# Nanobody design against the UPF0235 protein FJW79_00780

A methionine on a helix near the target's C-terminus sits at the centre of this site, flanked by alanines, an arginine and a glutamine. The target is the UPF0235 protein FJW79_00780 from Actinomycetota, possibly a single domain of it, and the binder is a nanobody. Every structure and binding outcome here comes from computation, not measurement.

Target sequence: MAGMALPPEVVAPHPDGVVVTVWVVPGASRDEVVGRHGGALRVRVTAPADGGRANRAAAALVARALGGEGGTVISGRASRRKRVVVAGVSAAAAAMRLQSVIGDG

Starting nanobody: QVQLQESGGGLVQPGGSLRLSCAASGDVSSIKILGWYRQSPGKQRELVATITSGGSTGHVYSVKGRFTISRENAKNAWYLQMNSLKPEDTGVYYCHALDRGNRESWGQGTQVTVSS

A model of the two together, with the target as the first chain:
Amino acid sequence: MAGMALPPEVVAPHPDGVVVTVWVVPGASRDEVVGRHGGALRVRVTAPADGGRANRAAAALVARALGGEGGTVISGRASRRKRVVVAGVSAAAAAMRLQSVIGDG
Amino acid sequence: QVQLQESGGGLVQPGGSLRLSCAASGDVSSIKILGWYRQSPGKQRELVATITSGGSTGHVYSVKGRFTISRENAKNAWYLQMNSLKPEDTGVYYCHALDRGNRESWGQGTQVTVSS
Repeated sequence: MAGMALPPEVVAPHPDGVVVTVWVVPGASRDEVVGRHGGALRVRVTAPADGGRANRAAAALVARALGGEGGTVISGRASRRKRVVVAGVSAAAAAMRLQSVIGDG
Repeated sequence: QVQLQESGGGLVQPGGSLRLSCAASGDVSSIKILGWYRQSPGKQRELVATITSGGSTGHVYSVKGRFTISRENAKNAWYLQMNSLKPEDTGVYYCHALDRGNRESWGQGTQVTVSS
């Protein structure tokens, strides 16, 4: 990162709450938010990469990390790069929580 | 609930400096994260900087090295020191607090105009 570049916003407003761009690593030893992967939030889940299990685990992990009520994958279900809608949290609150987890890097 | 009020905005030339203040009242001890946001005309509010109740800070890349968020516990006040201001920094700056119950409070905003 050049330091002067506009960093990508991982979290954006959505009518149902916020939408988060995530990069999902399935089959990990534990569920965790790791940091950034390009313009996405990097997450690891223990669930395998088959069907909807990794998707549901990633959505739930992201919702908990942002203090939301629940999460739903709305795109990228067959891809590591996914978009997750998180209900019950504003974009402002989600951005603050995310920035506090990532920090100044 | 917490009430927030910003001050310190104004008109400044490019390269100049301003310090914004956010004064808090009410249940101030419940604040876990405070942030500064800005909004340019026609755009969505965007995060600028955060500070946790523990004192950890974060700044977005576009302001890192130029802006510094800080707090003064004795006065229930938070600050955004803005140096090397650019026309792109023009906007309304808002103080925003998230409490331990995830309730949000916003100030009414203070205008910053960077213009030659």

Numbering runs sequentially along each chain and follows no antibody scheme. In the starting model, the central methionine, M96, is covered by the binder's I33 (CDR1), Y37 (framework), T50 (CDR2) and H96 (CDR3). Each mutant alters the binder and is compared with the working design, the best one up to that point.

Mutant 1. The predicted binding call for G58->H is a loss. This CDR2 glycine only grazes the target's Q99 and D104, and with histidine there the model finds no reliable pose. A ring may need more room than the position offers, or the backbone may depend on glycine's flexibility.

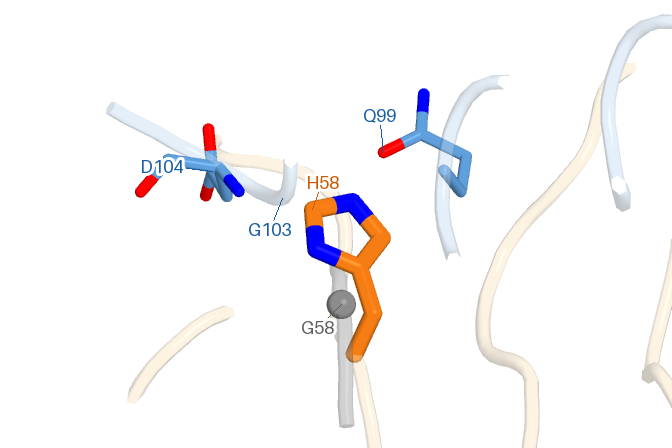
G58->H beside the target's Q99, G103 and D104, with the old side chain gray, the new one orange and target residues blue. In every panel, a dashed line is a polar contact in that particular model; only those that persist from model to model count as bonds in the text.

Mutant 2. S56->K appears beneficial to predicted binding. The CDR2 serine makes no lasting contact, whereas lysine hydrogen-bonds to the backbone of the target's S100 and V101. Carbonyls at a helix's C-terminal end lack their usual partners, so a long, positively charged donor plausibly suits them. The binder's H59 also gains a hydrogen bond to the target's D104. K56 enters the working design.

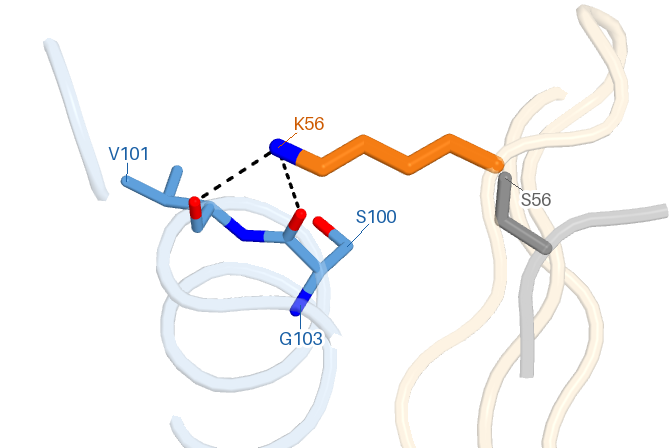
S56->K with the target's S100, V101 and G103.

Mutant 3. Assuming the binder acquires G101->R, the complex is expected to be more stable. The CDR3 glycine has no steady contact, and arginine only brushes the target's R97. The binder's K32 no longer sits close to R97, which may relieve some repulsion, but the contacts do not really explain the gain. R101 is carried forward.

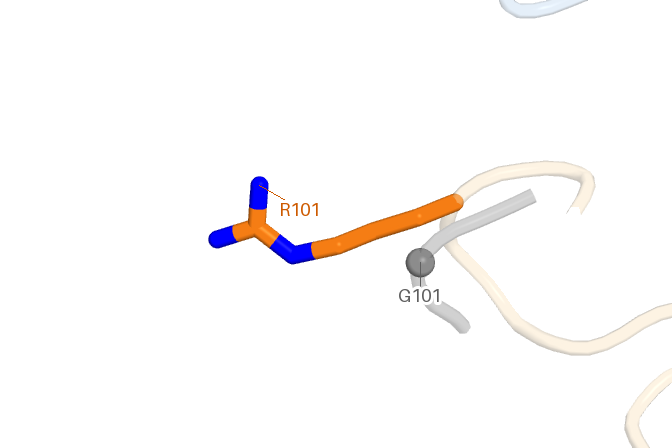
G101->R, with no target residue near enough to draw.

Mutant 4. For G58->D + L98->Y, the predicted call is a large loss. In the working design, L98 of CDR3 rests on the target's A93 and M96, while G58 skims the target's Q99, G103 and D104. The mutant has no dependable pose. Aspartate could repel D104 and tyrosine could crowd the helix, but the two effects cannot be separated.

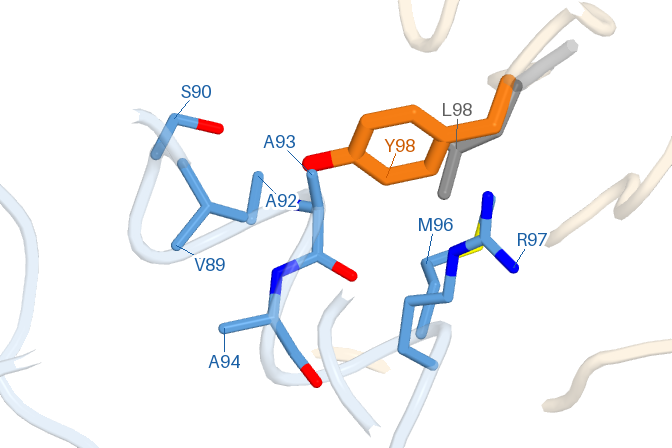
L98->Y near the target's A93, M96 and R97, with the mutant laid onto the earlier design's pose.

Mutant 5. K56->R + E104->Y appears strongly detrimental to modelled binding. Arginine keeps the bond to the target's V101 backbone but drops the one to S100. In CDR3, tyrosine trades glutamate's hydrogen bond to the target's S90 for packing on A93. The binder also loses L47's contact with M96, L98's with A93 and T57's backbone bond to D104, and its K32 returns to R97. Either change could be responsible.

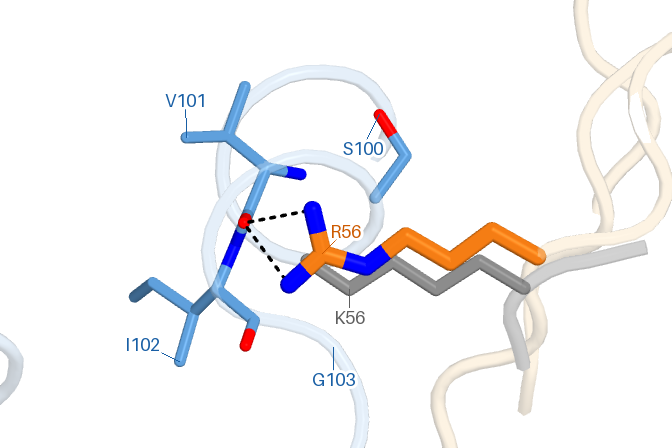
K56->R with the target's S100, V101, I102 and G103.

Mutant 6. With G58->N, the complex is predicted to be much less stable. Asparagine packs against the target's Q99 and G103, and the binder's K64 gains a salt bridge to D104. However, the binder's I33 leaves the target's S100, its Y37 and L47 leave M96, and its K32 again approaches R97. The added side chain seems to buy contacts at the edge at the expense of central packing.

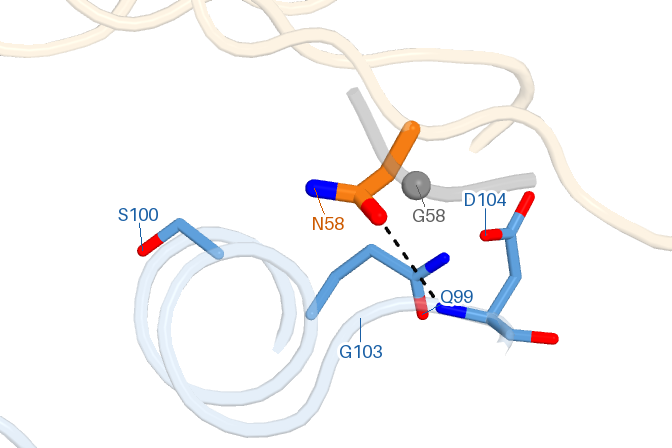
G58->N with the target's Q99, S100, G103 and D104.

Mutant 7. The computed verdict on T57->S + E104->F is a large loss, with no credible pose. In the working design, T57 of CDR2 hydrogen-bonds to the target's D104, including a backbone-to-backbone bond, and the binder's E104 bonds to the target's S90. Serine keeps the hydroxyl but lacks threonine's branching, while phenylalanine cannot make glutamate's bond. Neither change is tested alone.

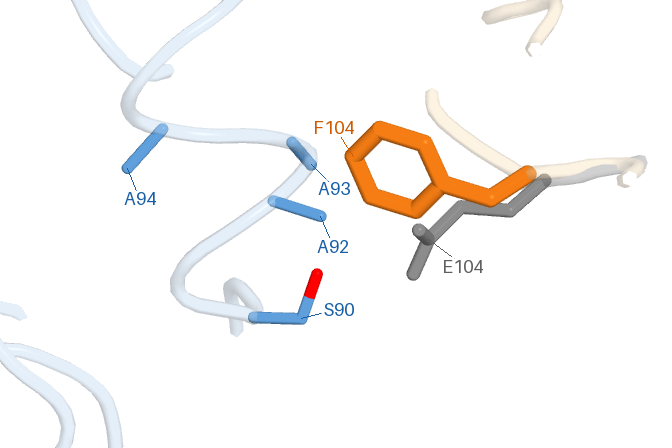
E104->F near the target's S90, A92 and A93, with the mutant laid onto the earlier design's pose.

Mutant 8. G58->R appears highly detrimental to predicted binding. Arginine packs on the target's Q99 and G103 and bonds to the G103 backbone, far more contact than glycine makes. Yet the binder's K56 loses its bonds to the target's S100 and V101, and T57 loses its backbone pairing with D104. A side chain here apparently displaces more useful neighbours.

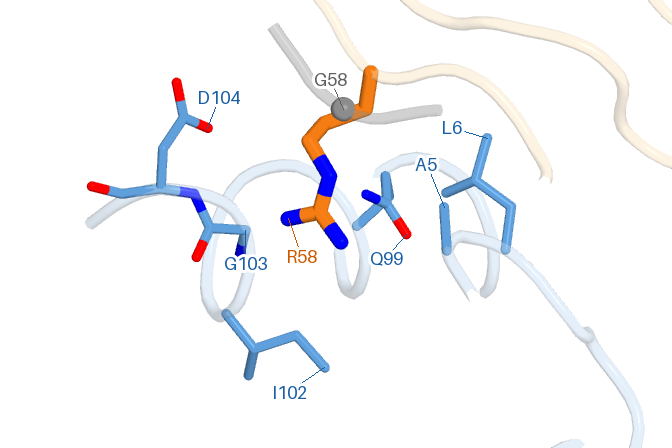
G58->R with the target's Q99, I102, G103 and D104.

Mutant 9. Given G58->S, the complex is expected to be less stable. Serine packs on the target's Q99 and G103 and hydrogen-bonds to both, as well as to D104. Meanwhile the binder's T57 and H59 lose bonds to D104. Even a small side chain thus seems to upset how CDR2 meets the target's tail.

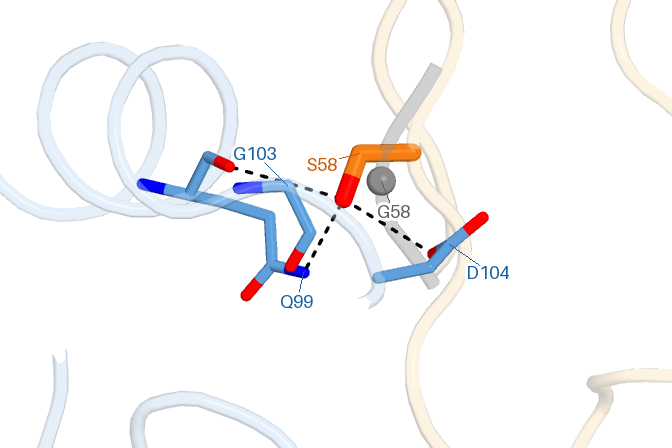
G58->S with the target's Q99, G103 and D104.

Mutant 10. The predicted call for T50->Y is a large loss. The CDR2 threonine lies against the target's M96 and Q99, and tyrosine leaves the model without a trustworthy pose. A bulky ring probably cannot fit where the binder already sits so close to the helix.

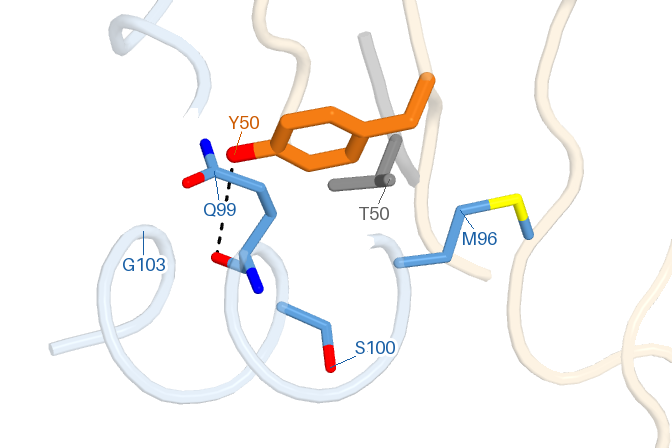
T50->Y with the target's M96, Q99 and S100.

Mutant 11. T50->S + L98->E looks very detrimental to computed binding, and no convincing pose emerges. Both original residues pack on the target's M96, with T50 also meeting Q99 and L98 meeting A93. Serine removes a methyl group and glutamate brings charge to a nonpolar patch. Either could weaken the packing.

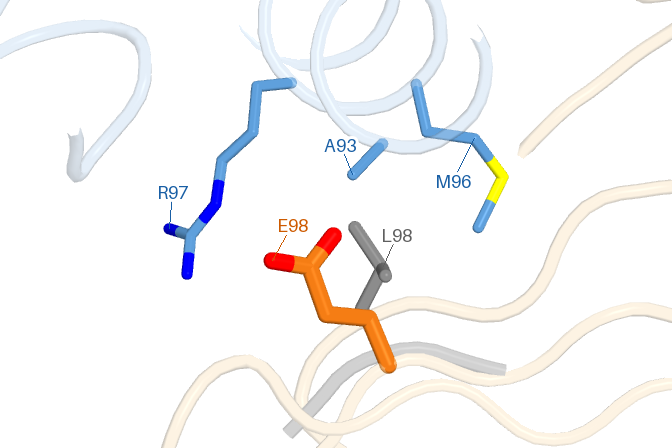
L98->E near the target's A93, M96 and R97, with the mutant laid onto the earlier design's pose.

Mutant 12. If the binder takes on G58->K + N102->M, the complex is predicted to be far less stable. N102 of CDR3 hydrogen-bonds to the target's R97 and to the backbone of L66 and G67, whereas methionine only packs on A93 and R97. Lysine reaches the target's G3, M4 and A5, along with Q99 and I102, and the binder's H59 pairs with the A5 backbone. The binder's I33 comes off R97 and its L47 comes off A95 and M96. Contacts near the N-terminus apparently do not make up for these losses, which cannot be assigned to one change.

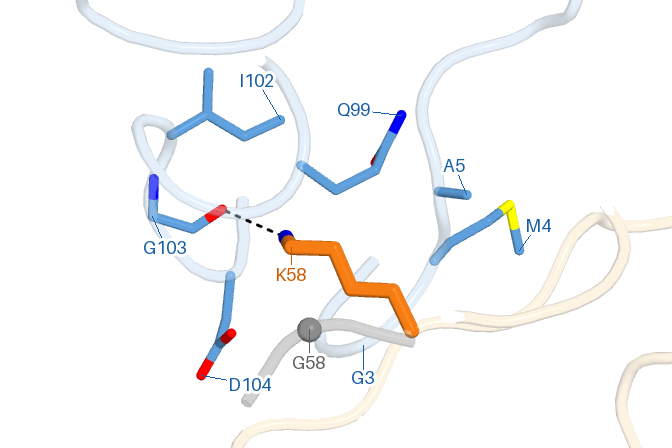
G58->K with the target's G3, M4, A5, Q99 and I102.

Mutant 13. For L98->F, the modelled result is a large loss, and the pose cannot be trusted. Phenylalanine is hydrophobic like leucine, but larger and flat. The surface formed by the target's A93 and M96 therefore seems to need a particular shape as well as a nonpolar partner.

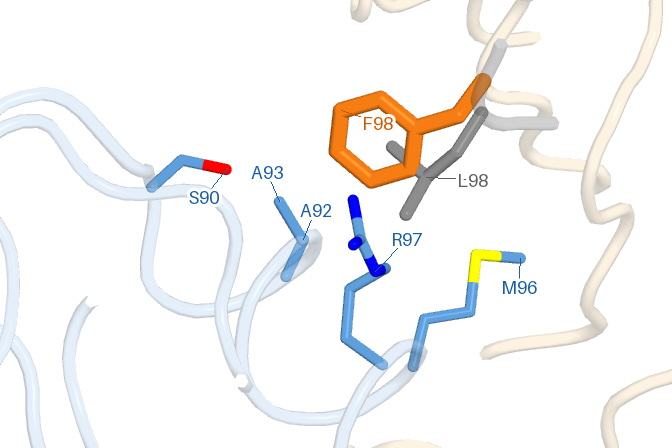
L98->F with the target's A92, A93, M96 and R97.

Mutant 14. H96->V + E104->M appears beneficial to predicted binding. Both positions are in CDR3. Valine keeps histidine's contact with the target's M96 but not with A92. Methionine gives up glutamate's bond to the target's S90 and packs on A92 and A93, while the binder's W106 leaves A92. Aliphatic side chains plausibly suit this nonpolar stretch better than polar ones, though the credit belongs to the pair. Both join the working design.

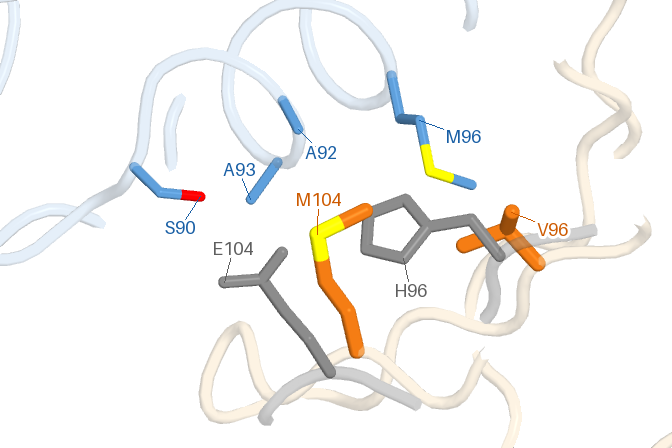
H96->V + E104->M with the target's S90, A92, A93 and M96.

Mutant 15. Assuming N102->F, the complex is expected to be less stable. Asparagine bonds to the target's L66, G67 and R97 and packs on V89, while phenylalanine merely rests on G67 and R97. The binder's D99 and R100 also lose their backbone bonds to R97, although its K64 gains contact with D104. The small amide probably both anchors CDR3 and positions its backbone around R97.

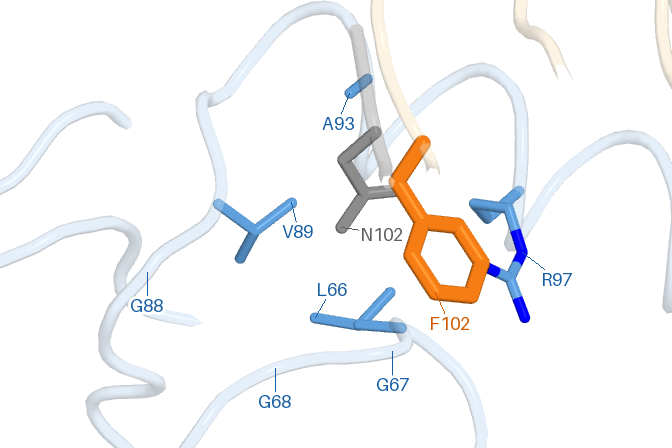
N102->F with the target's L66, G67, V89 and R97.

Mutant 16. The predicted call for N102->K is a large loss. Lysine bonds to the backbone of the target's R64 instead of L66 and G67, and meets R97 through its own backbone. The pose shifts: the binder's L47 moves from the target's M96 and Q99 to L6, I33 moves from R97 to Q99, and K32 settles on S100. Polarity alone seems insufficient here, and asparagine's length and neutral amide probably matter.

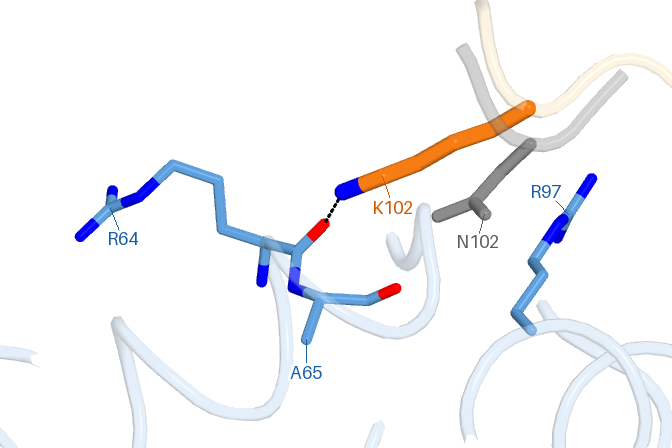
N102->K with the target's R64, A65 and R97, with the old binder laid onto the new pose.

Mutant 17. G58->S + L98->G appears severely detrimental to modelled binding, leaving no reliable pose. Glycine removes the leucine side chain that covers the target's A93, M96 and R97, which would be expected to leave a gap. Serine at 58 is already unfavorable alone in mutant 9, so the loss cannot be pinned on position 98.

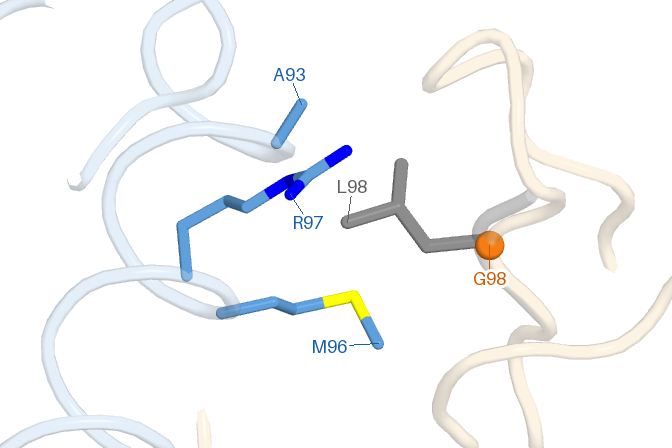
L98->G near the target's A93, M96 and R97, with the mutant laid onto the earlier design's pose.

Mutant 18. With N102->F + M104->A, the complex is predicted to be less stable. Phenylalanine packs on the target's L66, G67 and R97 without asparagine's hydrogen bonds. Alanine loses methionine's hold on the target's A92 and A93, and the binder's W106 returns to A92. The binder's I33 leaves M96, and its L98 and D99 lose contacts with R97. Since N102->F alone gives a broadly similar loss, this says little about the value of M104.

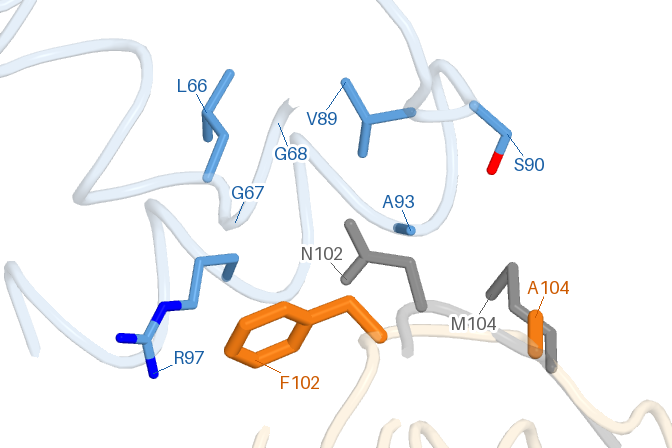
N102->F + M104->A with the target's L66, G67, S90, A93 and R97.

Mutant 19. The predicted call for G58->S, now on the design carrying V96 and M104, is a large loss. Where glycine barely meets the target, serine packs on its M4 and bonds to its Q99. The binder's T57 again loses its backbone pairing with D104, and its D99 and R100 lose their bonds to R97. The disturbance seems to spread from CDR2 to CDR3.

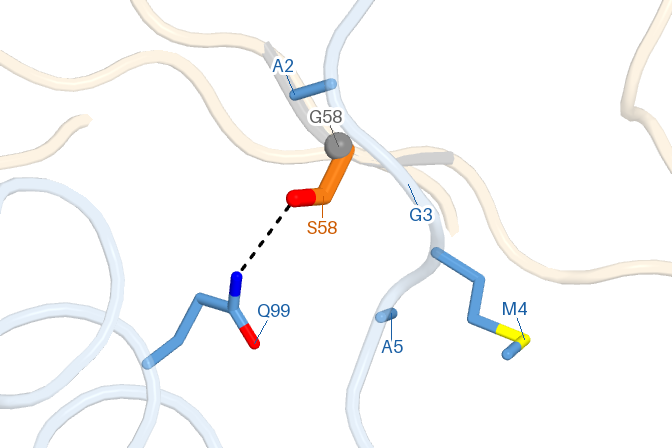
G58->S with the target's G3, M4, A5 and Q99, with the old binder laid onto the new pose.

The best design overall is mutant 14, which carries S56->K + H96->V + G101->R + E104->M. It is predicted to bind far better than the starting nanobody, with moderate confidence in the modelled interface.

Final nanobody: QVQLQESGGGLVQPGGSLRLSCAASGDVSSIKILGWYRQSPGKQRELVATITSGGKTGHVYSVKGRFTISRENAKNAWYLQMNSLKPEDTGVYYCVALDRRNRMSWGQGTQVTVSS

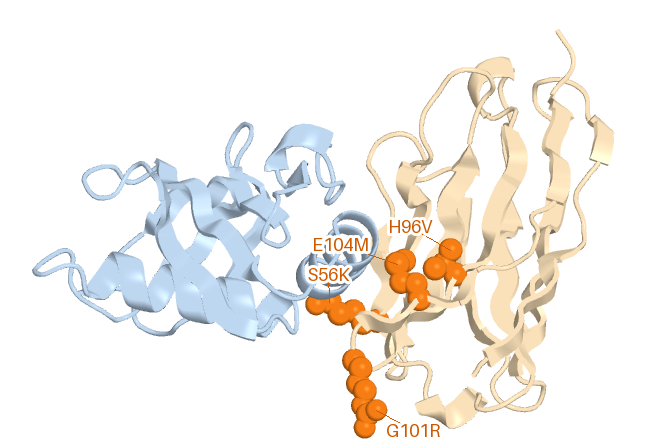
The final complex, with the target pale blue, the binder pale orange and side chains that differ from the start as orange spheres.

The predictions favor close, largely nonpolar packing over the target's A92, A93, A95 and M96. The binder supplies this through I33, Y37, L47, T50, V96, L98 and M104, with Y37 also bonding to the A92 backbone. They favor keeping threonine at 50 and leucine at 98, since a larger aromatic at either position is enough to lose the pose. Valine at 96 and methionine at 104 are supported as a pair.

Around that core, the predictions favor well-placed hydrogen bonds. The binder's K56 serves the helix end at the target's V101, and its T57, H59 and K64 hold the target's D104. Asparagine at binder position 102 links the target's L66 and G67 to R97, which the backbone of the binder's D99 and R100 also engages. Arginine at binder position 101 is favored for reasons that remain unclear.

The changes to avoid are bulk at 50 and 98, replacement of N102, and any substitution of G58, where every side chain tried appears in a mutant with weaker predicted binding. New contacts at the rim are not expected to pay when they cost the packing on the target's M96 or the bonds to its R97 and D104.